Scientist: The target is the chromosome partitioning protein from Salinibacter ruber, with this sequence: MPTVVSVLNQKGGSGKSTLTTNLAHAFEMEGHSAEILDGDSQRTVTEWGKLASKAMPTVTPTTAPTVEEDAEAAPSSVVFIDGAPAHDTLNVRAMKLSDLVLIPVRASGPDVWSSEDLLGSIQTRRDQTGEPRAAFVVSQQIARTNLASEIGDVLDTYSLPTLEERTNHRVAYAEALSSGTTVLDMPGAKKAEDEIRRIAQQSLQLLRRTDE

The starting minibinder is: NLNRMLNEEEREIVDAILVDIFKLARVLHEKYGKKHKKKFDQVFEAIDDAHEDPTVGNFLRVLKLLAELLKAIAQ

Predicted starting complex, target first:
Amino acid sequence: MPTVVSVLNQKGGSGKSTLTTNLAHAFEMEGHSAEILDGDSQRTVTEWGKLASKAMPTVTPTTAPTVEEDAEAAPSSVVFIDGAPAHDTLNVRAMKLSDLVLIPVRASGPDVWSSEDLLGSIQTRRDQTGEPRAAFVVSQQIARTNLASEIGDVLDTYSLPTLEERTNHRVAYAEALSSGTTVLDMPGAKKAEDEIRRIAQQSLQLLRRTDE
Amino acid sequence: NLNRMLNEEEREIVDAILVDIFKLARVLHEKYGKKHKKKFDQVFEAIDDAHEDPTVGNFLRVLKLLAELLKAIAQ
């Protein structure tokens, strides 16, 4: 059974696909084989994969009925699941499979409200089983605004941690997604690459933190 | 005032322009990147700065550095 990392938010435009593609590649650069199951019906990550070179993580579309089987059959040591951007049983099924759930939220808006049902399901499962691990990732931050501190105050009202590293609003992320690459393999993307590498390190630390 | 923050409508338009400038710089970098490494680095860094801190001055700096890069390539 591979390690499963799901990227879930029930609001579109939260940076889900960007985070998924870049983190999967970052995990590979840390020495973990990785692949992506695309659970989004818009198939953004699937289209990214069609453009991608062989050096990029493999992408396979998945569905709510098949996601458990698709994850179990994956040959990689780590499977990323890019969740649906709306209320969808895929997201709950993916959460139940996951060792880690990452919840991207935009600094510029209270995206977390759209995911409150999912957050409640995560908390209920954690209360019952101790799994999955889960964390917020703040995305699309813009400097010289109070939005970053305001979103931090809102997220502090939930029982889940927020990763220290955030993604900023950067052209490199959009260009990487549209070009079938990642900020890790792209000239001019140094600041974005540094952000993604730190988020990957924090994600790996969360995956390793067991008292078992 | 070069320190003026772009408003929401201006940011949307400028973001689109910055995407196209980034694409152009990437295409040119494939052929001229080794010869003009510093100038490419400056353009890419200026684009990031304008996204992180969307002031009139930061956008102007992107345009200035792009023009300098294009002049260097044309020589």

Colleague: All the structures and binding outcomes here are computed, not measured.

Scientist: The first design changes binder Phe22 to Glu and Lys23 to Leu. What do the original residues touch?

Colleague: Both sit in the binder's first helix. Phe22 lies against target Val171, Ala172, Glu175, Met186 and Gly188, and Lys23 against Glu175. Predicted affinity decreases sharply, and no reliable complex emerges. A carboxylate probably suits this largely nonpolar patch poorly, especially beside Glu175, though either mutation could contribute.

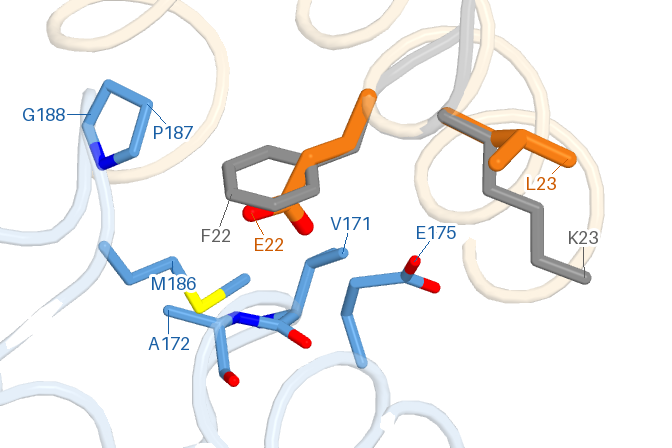
Phe22 to Glu and Lys23 to Leu, overlaid on the earlier pose near target Val171, Glu175 and Met186, with old side chains gray, new ones orange and target residues blue. Only one of the repeated predictions is pictured each time, with dashes for its possible hydrogen bonds; some don't hold up in repeat predictions, and the text doesn't count them.

Scientist: What about binder Phe22 to Lys with Asp48 to Asn?

Colleague: Asp48 forms a salt bridge with target Arg170 and touches Lys191, while Phe22 covers the Val171 patch. The calculation strongly disfavors the pair and yields no dependable pose. Losing both a ring and an attractive charge may explain it.

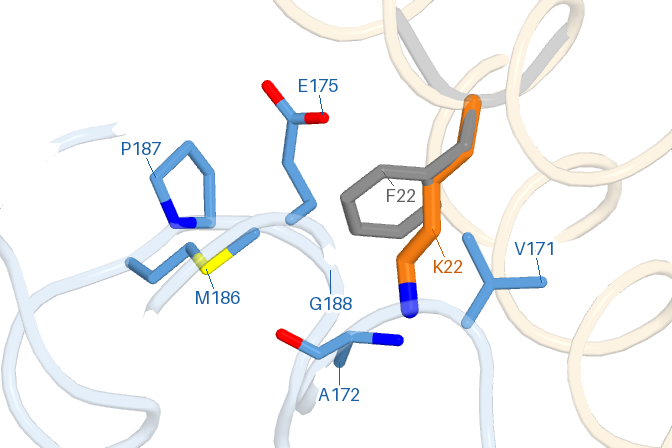
Phe22 to Lys, overlaid on the earlier pose near target Val171, Glu175 and Met186.

Scientist: And binder Arg26 to Lys with Glu52 to Arg?

Colleague: Arg26 pairs with target Glu175 and rests on Met186. Glu52 makes salt bridges to target Arg170 and Lys191, plus a backbone hydrogen bond with Ala143. This design is predicted to bind much worse, and its placement is uncertain. Reversing the charge beside basic residues is the likelier cause, but the mutations aren't separated.

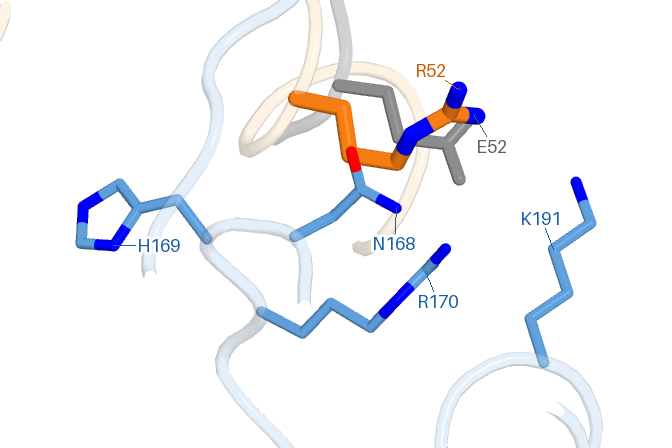
Glu52 to Arg, with target Arg170 and Lys191.

Scientist: Suppose binder Phe44 goes to Tyr and Asp53 to Asn.

Colleague: Phe44 lies on the target loop at Pro187 and Gly188. Asp53, in a binder loop, forms a salt bridge with target Arg144. Together the mutations are predicted to be deleterious, with no trustworthy pose. The added hydroxyl or the missing charge could be responsible.

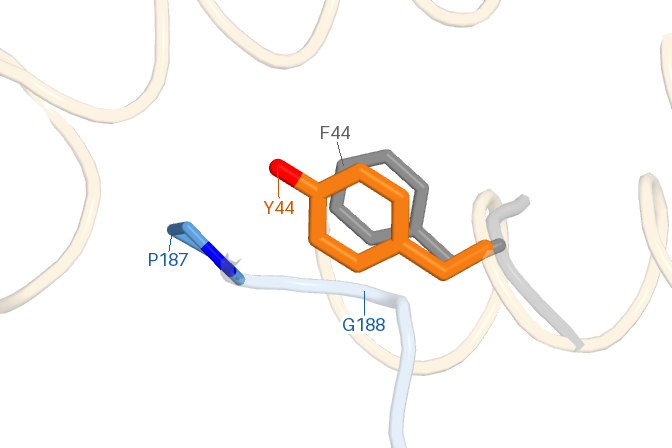
Phe44 to Tyr, with target Pro187 and Gly188.

Scientist: How about binder Asp15 to Thr?

Colleague: Asp15 hydrogen bonds to target His169. The mutation is predicted to be neutral. Thr15 makes no lasting contact, and binder Asp48 and Glu52 lose their hold on target Lys191, so these interactions seem dispensable here. The starting design remains the reference.

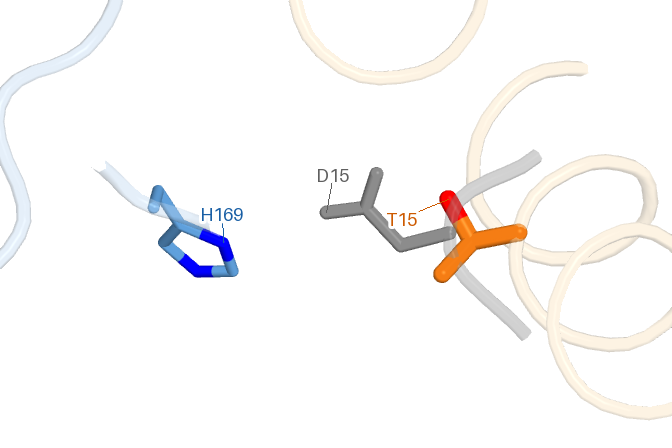
Asp15 to Thr, with target His169.

Scientist: What does binder Phe44 to Glu do by itself?

Colleague: It replaces the ring over target Pro187 and Gly188. Predicted affinity decreases greatly, and the binder has no well-defined position. Proline and glycine offer a surface for a flat ring but no charge to complement a carboxylate, which probably explains the loss.

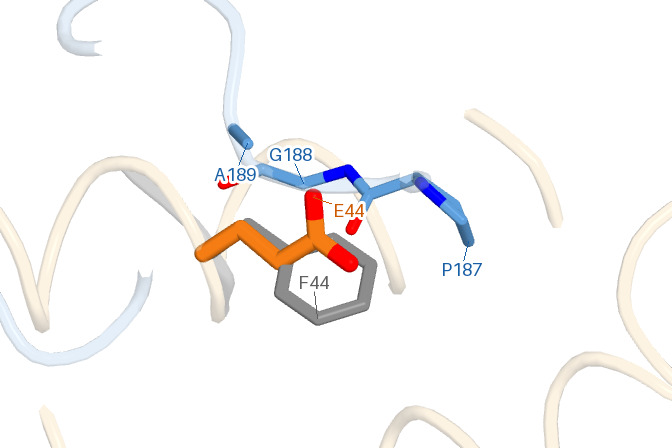
Phe44 to Glu, overlaid on the earlier pose near target Pro187, Gly188 and Ala189.

Scientist: And binder Met5 to Phe?

Colleague: Met5, in a loop near the binder's N terminus, leans on target Arg144. Predicted affinity is essentially unchanged. Phe5 only grazes Arg144, and binder Glu52 ends up near the like-charged target Glu195. Position 5 appears peripheral, and the mutation isn't kept.

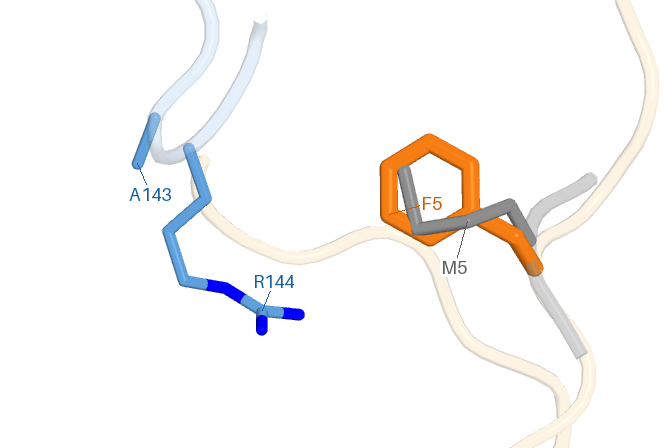
Met5 to Phe, with target Ala143 and Arg144.

Scientist: What happens with binder His51 to Glu?

Colleague: His51 hydrogen bonds to target His169 and fits against His169, Arg170 and Val171. The mutation is favored by the calculation. Glu51 preserves that packing and trades the His169 bond for one to the backbone of Val171. A carboxylate is a good acceptor for an exposed backbone NH, and the nearby Arg170 may also welcome its charge. This design becomes the reference.

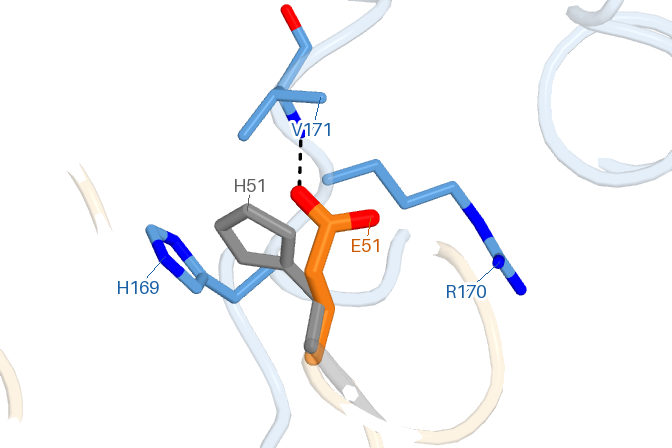
His51 to Glu, with target His169, Arg170 and Val171.

Scientist: From there, what about binder Phe22 to Lys with Glu51 to Ser?

Colleague: Phe22 spans target Val171, Ala172, Glu175, Met186 and Gly188, and Glu51 holds the His169 to Val171 stretch. The design is predicted to bind far worse. Ser51 hydrogen bonds along that stretch's backbone, but Lys22 reaches only Glu175, forming a salt bridge. Binder Lys23, Arg26 and His29 also lose their packing on target Glu175, Met186 and Pro187, respectively. Despite some new contacts elsewhere, a salt bridge seems a poor substitute for the ring's broad coverage.

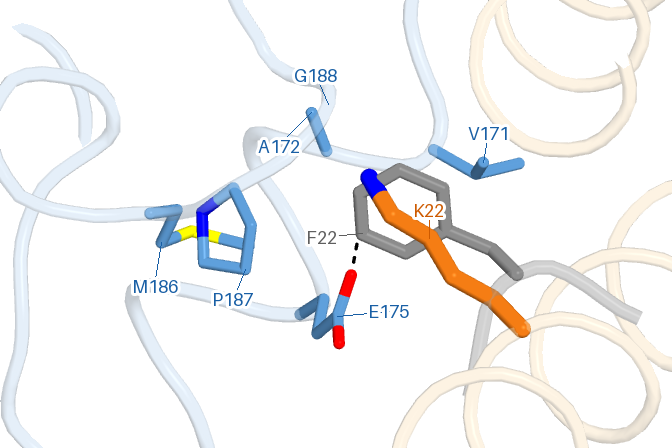
Phe22 to Lys, with target Val171, Glu175 and Met186.

Scientist: And binder His29 to Asn with Glu51 to Tyr?

Colleague: His29 rests on target Pro187, and Glu51 bonds to the backbone of target Val171. Predicted affinity decreases. Asn29 hardly reaches Pro187, while Tyr51 keeps the packing without the hydrogen bond. Binder Asp15 also loses its bond to target His169, among other shifts. Either mutation could account for the decline.

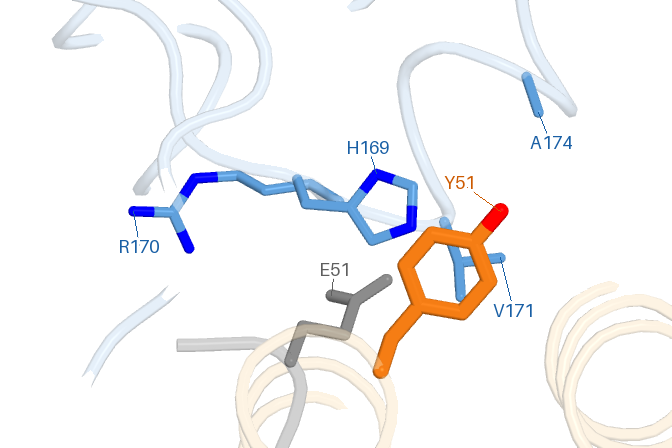
Glu51 to Tyr, with target His169, Arg170, Val171 and Ala174.

Scientist: Take binder Glu51 to Ser with Asp53 to Tyr.

Colleague: These replace the glutamate at the target's Val171 backbone and the aspartate paired with its Arg144. The combination is predicted to be neutral, so the reference stays. Ser51 hydrogen bonds to the backbone of target His169, Arg170 and Val171, and Tyr53 lies against Ala143 and Arg144. Backbone bonding may matter more than charge at 51, and packing may stand in for the salt bridge at 53. Since serine is tolerated here, Lys22 looks like the main liability in the earlier Ser51 design.

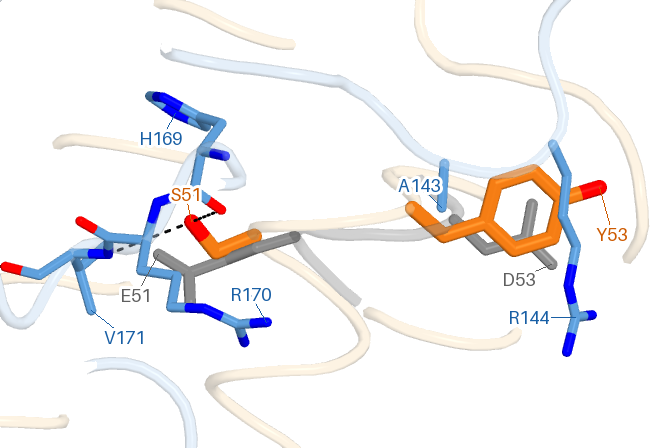
Glu51 to Ser and Asp53 to Tyr, with target Ala143, Arg144, His169, Arg170 and Val171.

Scientist: What about binder Val19 to Leu with Phe44 to Trp?

Colleague: In the reference, Val19 touches target Val171, and Phe44 touches Gly188. Predicted affinity increases greatly. Leu19 reaches both Val171 and Glu175, and Trp44 covers Pro187 as well as Gly188. The larger side chains probably bury more surface on either side of the Phe22 patch, though their shares can't be told apart. Both carry forward in the new reference.

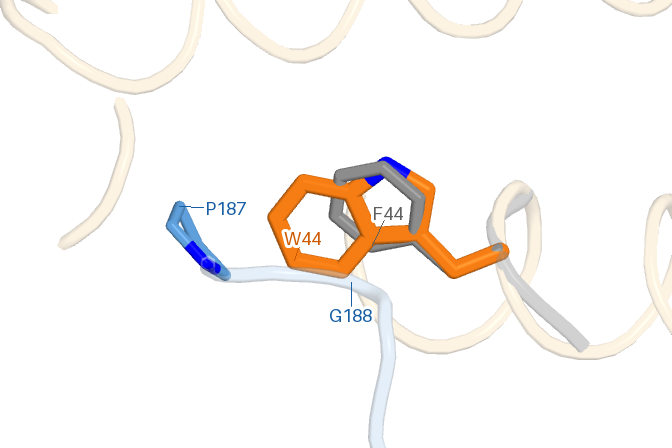
Phe44 to Trp, with target Pro187 and Gly188.

Scientist: Then binder Leu19 to Ile with Asp53 to Gly?

Colleague: Leu19 spans target Val171 and Glu175, and Asp53 pairs with target Arg144. The calculation disfavors this design. Ile19 touches only Val171, Gly53 scarcely meets Arg144, and binder Asp49 loses its salt bridge to target Lys191. Isoleucine, branched near the backbone like valine, may lack leucine's reach, while glycine offers neither charge nor side-chain packing. Both may contribute.

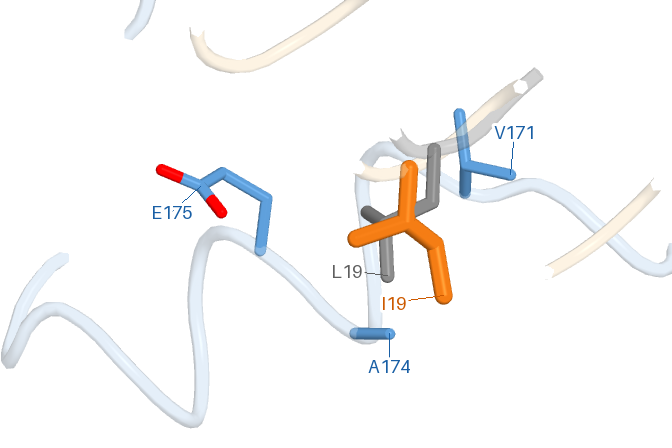
Leu19 to Ile, with target Val171, Ala174 and Glu175.

Scientist: How does binder Leu18 to Trp with Trp44 to His fare?

Colleague: Leu18 just brushes target Val171, whereas Trp44 covers Pro187 and Gly188. The pair is predicted to be strongly deleterious. Trp18 gains no real contact, and His44 keeps only Gly188. Binder Phe22 also loses target Gly188, and Asp15 loses His169. A smaller, more polar ring at 44 is a plausible cause, although the bulk at 18 could disturb its neighbors.

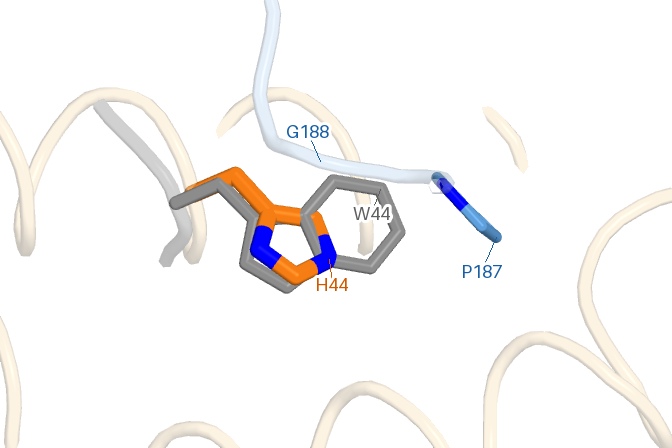
Trp44 to His, with target Pro187 and Gly188.

Scientist: And binder Leu24 to Thr with Val27 to Lys?

Colleague: Both are in the first helix, and neither has a lasting contact with the target. The design is predicted to bind better and becomes the reference. The new residues don't engage the target either. Binder Arg11 gains contact with target Ile142, while Asp49 loses its salt bridge to Lys191. The contacts don't clearly explain the gain, which may be indirect.

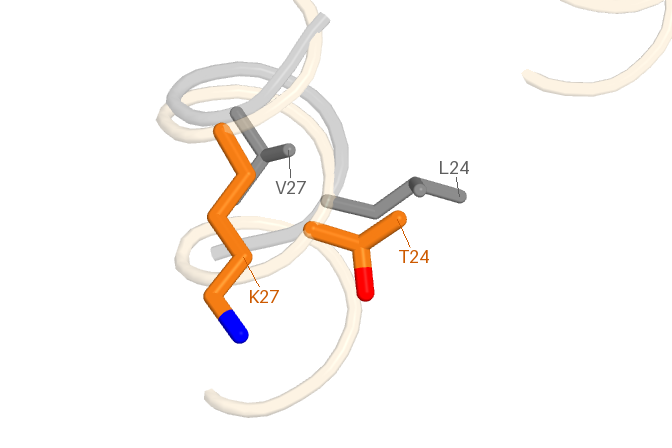
Leu24 to Thr and Val27 to Lys, with no target residue near enough to show.

Scientist: Which design is best overall?

Colleague: That one, which carries Val19 to Leu, Leu24 to Thr, Val27 to Lys, Phe44 to Trp and His51 to Glu. It is predicted to bind far better than the starting design, with a confidently modelled interface. Its sequence is: NLNRMLNEEEREIVDAILLDIFKTARKLHEKYGKKHKKKFDQVWEAIDDAEEDPTVGNFLRVLKLLAELLKAIAQ

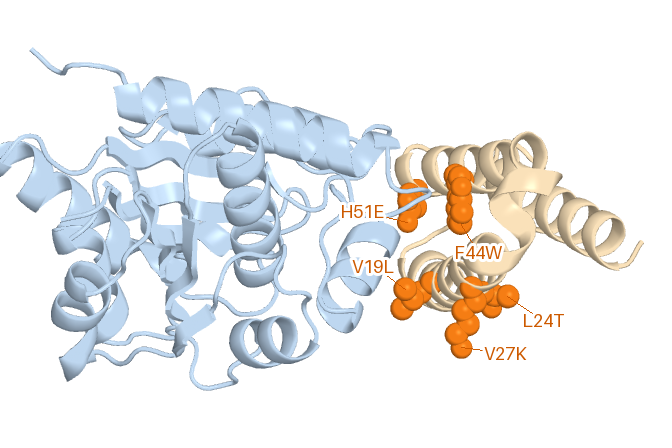
The final complex, with the target pale blue, the binder pale orange and side chains that differ from the start as orange spheres.

Scientist: So what does this target want from a binder?

Colleague: The predictions favor broad nonpolar coverage. Binder Phe22 covers the patch around target Val171, Ala172 and Met186, with Leu19 reaching Val171 and Glu175, and Trp44 lying over Pro187 and Gly188. Binder Arg26 pairs with target Glu175, and His29 rests on Pro187.

At binder position 51, they favor a side chain that hydrogen bonds to the target backbone around Val171, such as glutamate or perhaps serine. Acidic binder residues at 48 and 52 complement target Arg170 and Lys191, and position 53 seems to need a charge or packing surface for Arg144. Binder positions 5 and 15 tolerate the substitutions tried.

The calculation disfavors glutamate at 44, and designs with a charge at 22, histidine or tyrosine at 44, or arginine at 52. Those latter warnings come from paired mutations, so they are less certain.